Designing a minibinder against a Hyphomicrobium LprI-like protein

The target is the lysozyme inhibitor LprI-like N-terminal domain-containing protein from Hyphomicrobium.

Target sequence: MSWIKALCVVGGIALLSPVANAASDDASTITTCLREMEQSQKDAHACIGRVSDPCSETPEGQSTPGTVACTMRETEVWDKLLNEEYKRLLALVGAETANDVRKAQRIWLTARDADCRVPYQFYNGGTIVQILGAQCERDHTANRAILIKSWRGMAEGKE

Starting binder: MAELVREIKRHNLLLYIMFLNFMQAIRGGNRDQAELIIEVAQEQLGTYPDDDPDPERRRDRSLLRRLIRFMEEVLA

Here is the predicted structure of the unmutated complex.
């Protein structure tokens, strides 16, 4: 009985530990940056790297797998924002506009895949190509999230 | 399916990102995005020759085909 309770407490503490807090902090880091840039009329693209750059400066983040993990960590935040804003945008627009948005999204997904494959053609399985691939995915996803968010803002402003 | 995801992660970062993108779309209830990911993946699969002499490209083709099947089953 008490042994089982101790396992539950240990498991719960481990699950509530830095990993969960770090993920929550990541989303807040990006959204706070985006809000600040909008309020200051500055370029939202300055927010790219705000999670991955500090992560990559740690000792664990400086290895190739560490840098890739840091980059993917930020990409997950941008991908979440992209999904949220895409869904919101489609809910605000009529069918004709929704068809155009879907077409643009399909083209973008194809372009991202093509672009992010290109560095792999220039490097012979070297470790740098993993970093370049991850950074390509981050930059594409962030740029797309920012654009879709802008379109969603326009749709909400339309009367 | 845990075994497929581990194999993808070990061998192909871009396919692993595709899996993560799909799962994010599903978690957010974004069926439109999830369907587009499957459609683009199907187009990518069509660019792989059946009898590629490179074993790594054959493995990547197999991983992509299996990932597409998984994604289709989730949306079914």
């Amino acid at each position: 009985m008490s042994w089982i309770k101790a396992l539950c407490v240990v498991g719960g503490i481990a699950l509530l530990s830095p990993v969960a807090n770090a993920a929550s902090d990541d989303a807040s880091t990006i959204t706070t940056c985006l809000r600040e840039m909008e309020q200051s009329q500055k370029d939202a693209h300055a927010c790219i790297g705000r999670v991955s750059d500090p992560c990559s400066e740690t000792p664990e983040g400086q290895s190739t797998p560490g840098t890739v993990a840091c980059t993917m960590r930020e990409t997950e935040v941008w991908d979440k924002l992209l999904n949220e804003e895409y869904k919101r945008l489609l809910a605000l627009v009529g069918a004709e506009t929704a068809n155009d948005v879907r077409k643009a999204q399909r083209i973008w997904l194809t372009a991202r895949d093509a672009d992010c494959r290109v560095p792999y053609q220039f490097y012979n399985g070297g470790t740098i190509v993993q970093i370049l691939g991850a950074q390509c995915e981050r930059d594409h996803t962030a740029n797309r999230a920012i654009l879709i968010k802008s379109w969603r803002g326009m749709a909400e402003g339309k009367e | 399916m845990a075994e497929l995801v581990r194999e993808i992660k070990r061998h192909n970062l871009l396919l692993y990102i595709m899996f993560l993108n799909f799962m994010q779309a599903i978690r957010g209830g974004n069926r439109d995005q999830a369907e587009l990911i499957i459609e683009v993946a199907q187009e990518q699969l069509g660019t792989y020759p059946d009898d590629d002499p490179d074993p790594e490209r054959r493995r990547d083709r197999s991983l992509l085909r299996r990932l597409i099947r998984f994604m289709e089953e989730v949306l079914a």

All structures and outcomes here are computed, not measured by experiment.

Problem: What does E43Q do to the binder's affinity for the target?

Solution: Nothing meaningful; predicted affinity holds steady. Glu43, on the binder's third helix, forms a salt bridge with target Arg106. Neutral glutamine gives this up and only grazes target Thr110, while binder Gln44 loses its packing against target Asp113. The bridge seems dispensable, perhaps because binder Glu39 also pairs with Arg106. The starting design remains the running best.

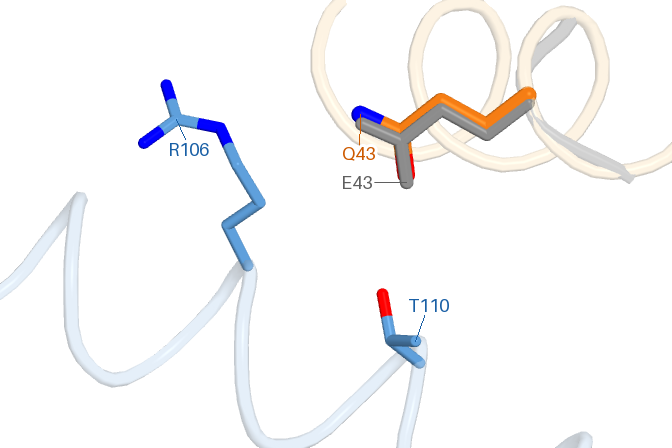
E43Q, with the old side chain in gray, the new one in orange, and target Arg106 and Thr110 in blue. The close-ups each come from a single predicted structure, whose polar contacts are dashed; the text counts only contacts that most of the models share.

Problem: Is binding to the target worse or better with A25G?

Solution: Much worse, by prediction. Ala25, in the binder's second helix, only brushes target Asn83, yet the glycine variant cannot be placed reliably on the target. So small a contact hardly explains this; glycine's flexibility may weaken the helix. Alanine stays.

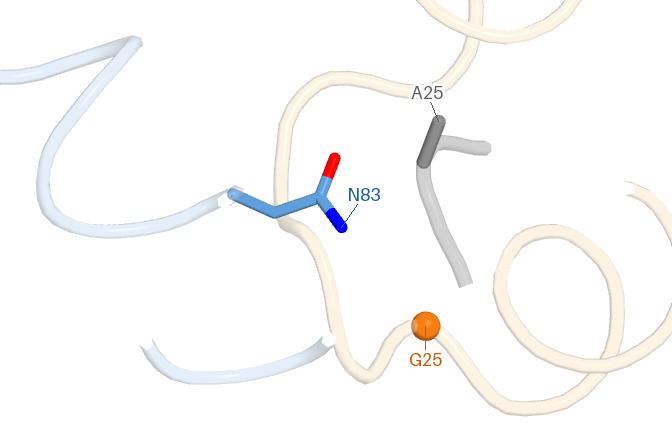
A25G near target Asn83, with the variant laid onto the earlier design's pose.

Problem: Predict the outcome of Q24N on complex formation with the target.

Solution: Complex formation is predicted to be strongly favoured. Gln24, in the binder's second helix, rests against target Asp79 and Lys80. Asparagine keeps the Lys80 contact and hydrogen-bonds to target Glu76 and Asp79, although binder Gln44 loses its packing against target Asp113. The shorter side chain probably holds its amide at a better distance from these acidic groups. This variant becomes the running best.

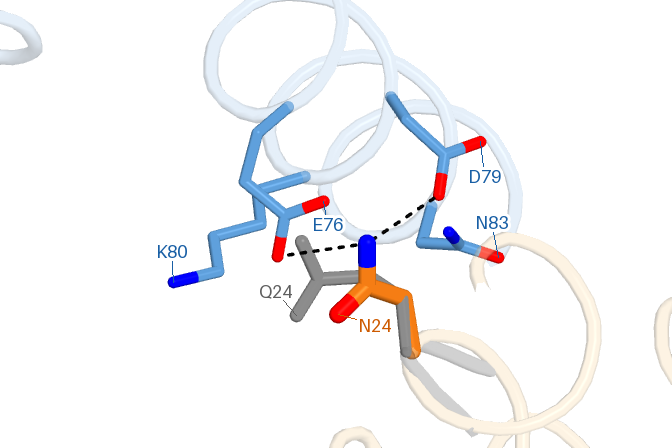
Q24N with target Glu76, Asp79, Lys80 and Asn83.

Problem: True or false: N30L strengthens binding to the target.

Solution: False; predicted binding gets weaker. Asn30, in the loop between the binder's second and third helices, hydrogen-bonds to target Asn83 and lies against Tyr86. Leucine touches both, plus target Lys87, but its side chain cannot hydrogen-bond. Binder Asp32 and Gln33 also lose packing against target Leu90 and Tyr86, respectively. A small polar residue appears to suit this turn better, and Asn30 stays.

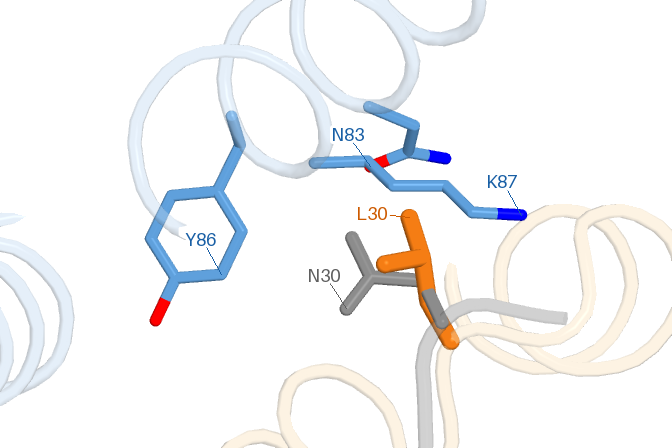
N30L with target Asn83, Tyr86 and Lys87.

Problem: Would swapping the running best for the L13T variant improve our hit against the target?

Solution: No, it is a large predicted setback. Leu13, in the binder's second helix, nestles against a hydrophobic patch formed by target Val68, Met72 and Ala134. Threonine, shorter and more polar, keeps only a glancing touch on Val68. It probably leaves the patch poorly covered, and the edit is dropped.

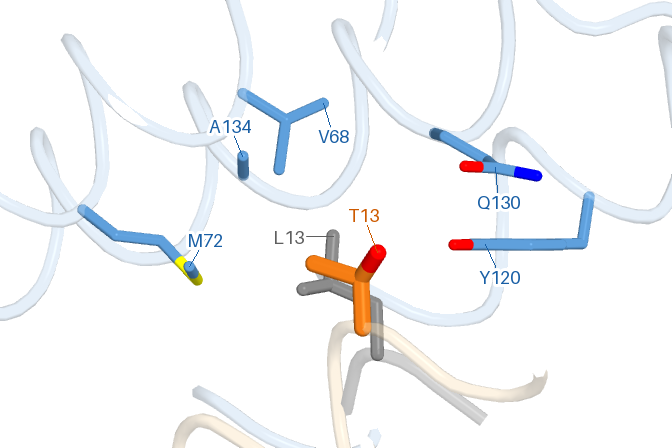
L13T with target Val68, Met72, Tyr120, Gln130 and Ala134.

Problem: Could L13I give the binder a tighter hold on the target?

Solution: No, the modelled hold is much looser. Isoleucine retains target Val68 and Met72 but loses Ala134. Binder Leu14 and Ile17 pick up target Gly133 and Met72, respectively, while binder Gln33 loses its packing on target Tyr86. Since isoleucine matches leucine in size and is also hydrophobic, shape is the likely issue: like threonine, it branches next to the backbone. Leucine stays.

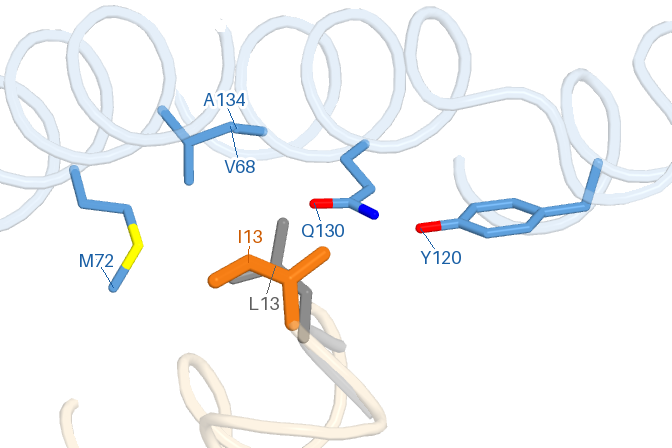
L13I with target Val68, Met72, Tyr120, Gln130 and Ala134.

Problem: What does Q44R do to the binder's affinity for the target?

Solution: It raises the predicted affinity. In the running best, Gln44 on the third helix only skims target Asp113 and Arg117. Arginine forms a salt bridge with Asp113 and lies against Arg117, despite their shared positive charge. Binder Leu14 and Leu36 also gain packing against target Gly133 and Leu109, respectively. The added contacts seem to outweigh any repulsion, and Q44R joins Q24N in the running best.

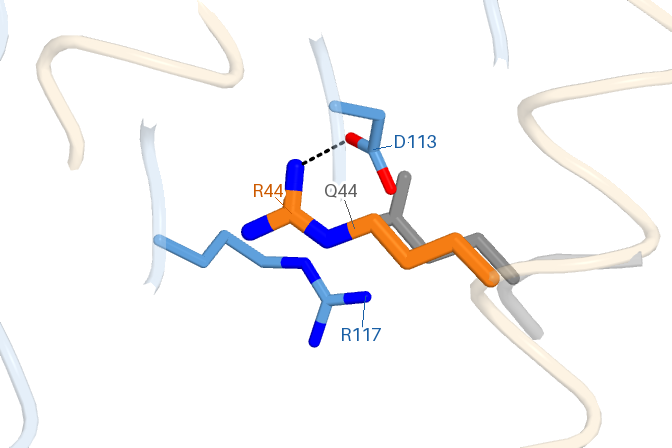
Q44R with target Asp113 and Arg117.

Problem: Is binding to the target worse or better with M18R?

Solution: Much better, according to the prediction. Met18, in the binder's second helix, makes only faint contact with target Asp113. Arginine reaches target Glu137 and forms a salt bridge. That pairing plausibly outweighs the nearby positive charge of target Arg112, along with the loss of binder Leu13's contact with target Ala134 and binder Asn30's hydrogen bond to target Asn83. M18R is carried forward.

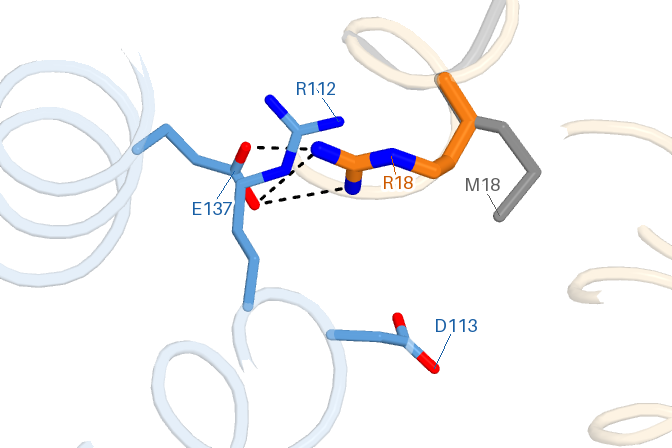
M18R with target Arg112, Asp113 and Glu137.

Problem: Predict the outcome of R27A on complex formation with the target.

Solution: Complex formation is predicted to be strongly disfavoured. Neither arginine nor alanine at this second-helix position touches the target consistently. Elsewhere, binder Leu13 and Asp32 lose contact with target Gln130 and Leu90, respectively, but the contacts do not explain why. Arg27 stays.

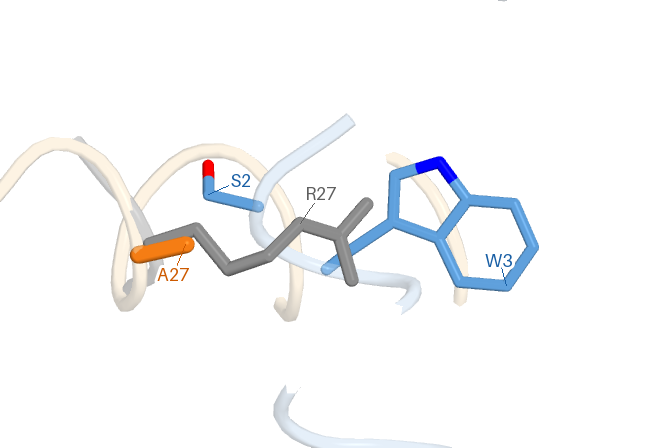
R27A with target Ser2 and Trp3, the old binder laid onto the new pose.

Problem: True or false: R44H strengthens binding to the target.

Solution: False; predicted binding is essentially unchanged. In the running best, binder Arg44 no longer bridges to target Asp113, though it still lies against Arg117. Histidine preserves that packing without the close approach of like charges. What the two share, and glutamine lacked, is firm contact with Arg117, which may matter more than charge. Arg44 is retained.

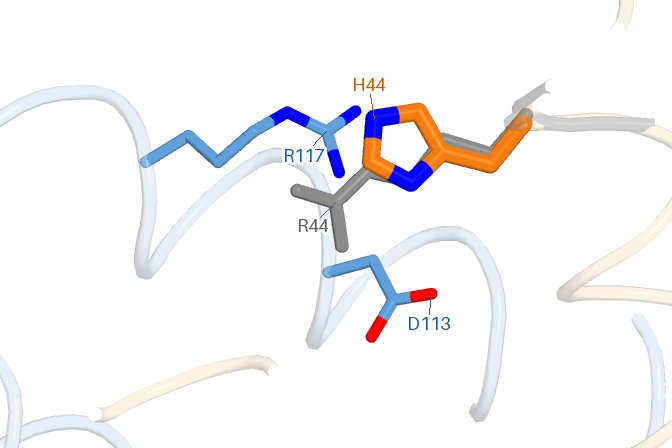
R44H with target Asp113 and Arg117.

Problem: Would swapping the running best for the V40P variant improve our hit against the target?

Solution: No, a major setback is predicted. Val40, within the binder's third helix, sits against target Leu109. Proline keeps that contact and adds Thr110, while binder Glu43 loses its salt bridge with target Arg106. Removing that bridge cost little in E43Q, so a likelier cause is that proline, lacking a backbone NH, distorts the helix. Valine stays.

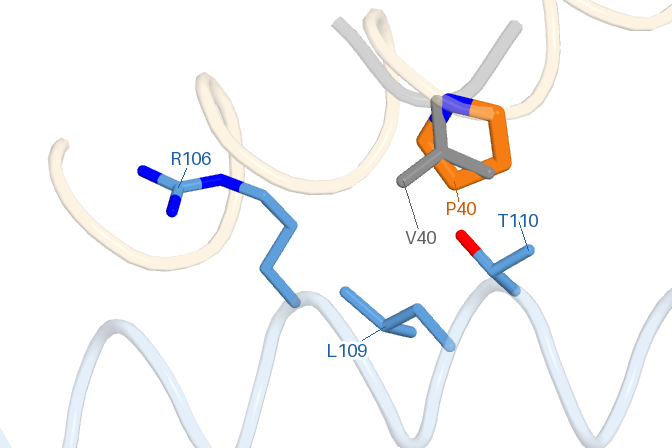
V40P with target Arg106, Leu109 and Thr110.

Problem: Could Y16F give the binder a tighter hold on the target?

Solution: No, the computed hold is far looser. Tyr16, in the binder's second helix, leans on target Met72, whereas phenylalanine finds no lasting contact. Binder Arg18 also loses its bridge to target Glu137 and moves away from Arg112, and binder Leu14 leaves target Gly133. The helix may sit differently, though the contacts do not show why a missing hydroxyl matters so much. Tyrosine stays.

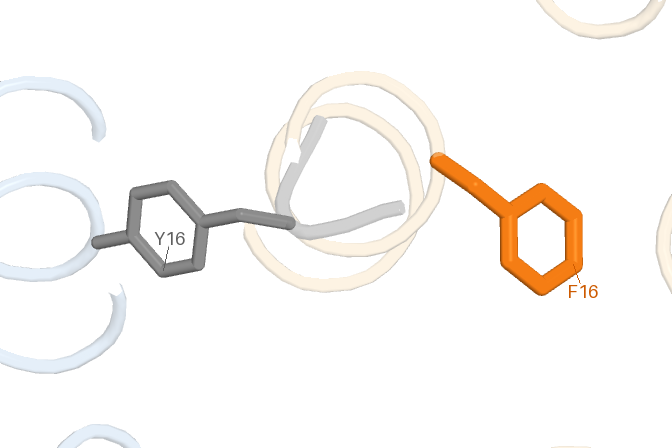
Y16F with the old binder laid onto the new pose and no target residue close enough to draw.

Problem: What does D32W do to the binder's affinity for the target?

Solution: It sharply lowers the predicted affinity. Asp32, early in the binder's third helix, fits against target Tyr86, Leu90 and Arg102, hydrogen-bonding to the tyrosine and forming a salt bridge with the arginine. With tryptophan, no dependable binding arrangement emerges. Its bulky, uncharged ring probably crowds the site while forfeiting the charge pairing. Aspartate stays.

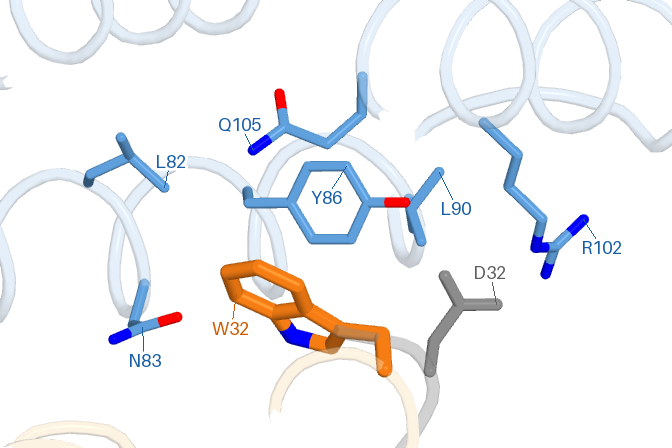
D32W among target Leu82, Asn83, Tyr86, Leu90, Arg102 and Gln105, with the variant laid onto the earlier design's pose.

Problem: Is binding to the target worse or better with E39R?

Solution: It is predicted to be far worse. Glu39, on the binder's third helix, forms a salt bridge with target Arg106, and the arginine variant's position on the target is uncertain. Reversing the charge presumably turns attraction into repulsion, a harsher change than neutralizing nearby Glu43. The edit is dropped.

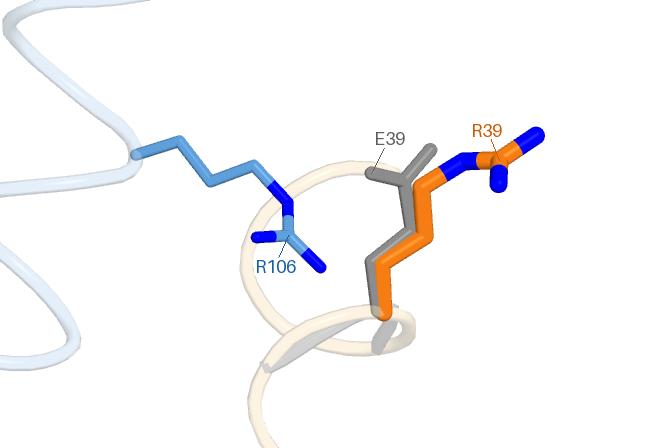
E39R near target Arg106, with the variant laid onto the earlier design's pose.

Problem: Predict the outcome of L13E on complex formation with the target.

Solution: Complex formation is predicted to be disfavoured. Binder Leu13 now rests against target Val68, Met72 and Gln130. Glutamate merely grazes target Val68 and Tyr120, and binder Leu14 loses target Gly133. A charged group is likely a poor match for this largely nonpolar patch, which none of the replacements seems to fill as leucine does. Leucine stays.

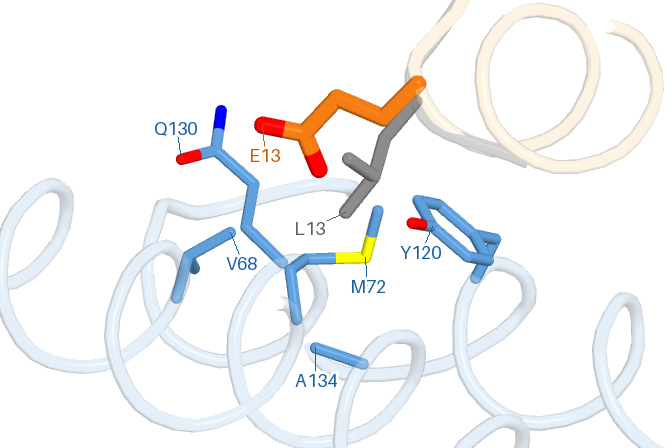
L13E with target Val68, Met72, Tyr120, Gln130 and Ala134.

Problem: True or false: L20R strengthens binding to the target.

Solution: False; modelled binding stays about the same. Leu20, in the binder's second helix, lightly touches target Met72 and Asp79. Arginine instead lies against target Glu76 and forms a salt bridge with it. The cost of pulling water away from the charges may cancel the benefit. Leu20 is retained.

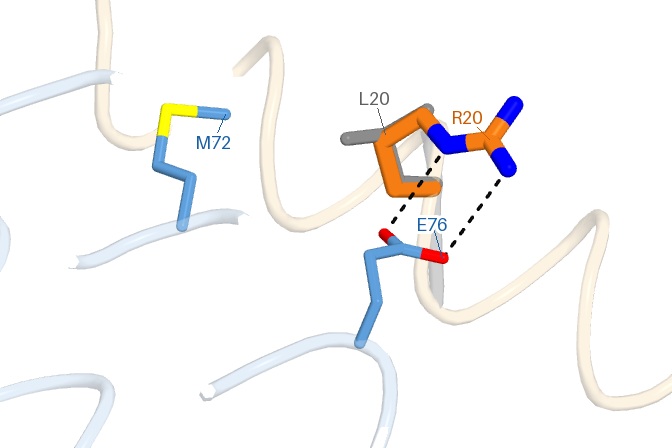
L20R with target Met72 and Glu76.

The best design overall carries M18R+Q24N+Q44R. It is predicted to bind far better than the starting design, and its interface is modelled with confidence.

Final binder: MAELVREIKRHNLLLYIRFLNFMNAIRGGNRDQAELIIEVAQERLGTYPDDDPDPERRRDRSLLRRLIRFMEEVLA

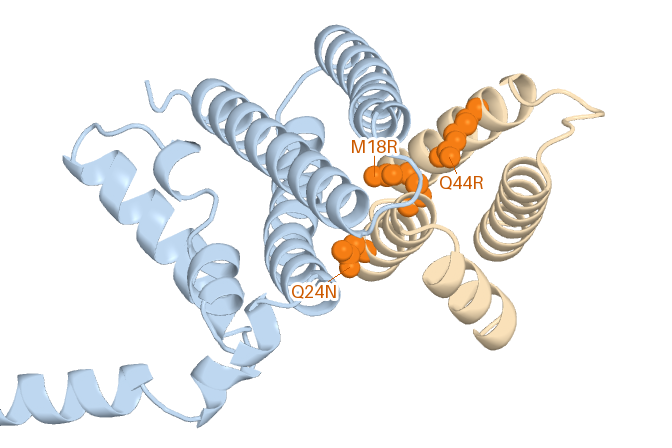
The final complex, with the target in pale blue, the binder in pale orange and the side chains that differ from the start as orange spheres.

So what does this target want from a binder? Along the binder's second helix, the predictions favour leucine at 13 and tyrosine at 16 for the patch around target Met72, with Leu14 and Ile17 packing nearby. They favour arginine at 18 for target Glu137, and a short amide at 24 for target Glu76 and Asp79, alongside binder Asn21's hydrogen bonds to target Asp79 and Arg112. Ala25, Arg27 and the loop's Asn30 are best kept.

Along the third helix, they favour aspartate at 32 and glutamate at 39, facing target Arg102 and Arg106. Binder Leu36 and Val40 cover target Leu109, and arginine or histidine at 44 can lie against target Arg117. Positions 20 and 43 tolerate the replacements tried. The predictions argue against glycine or proline within these helices, polar or beta-branched residues at 13, bulk at 32 and positive charge at 39.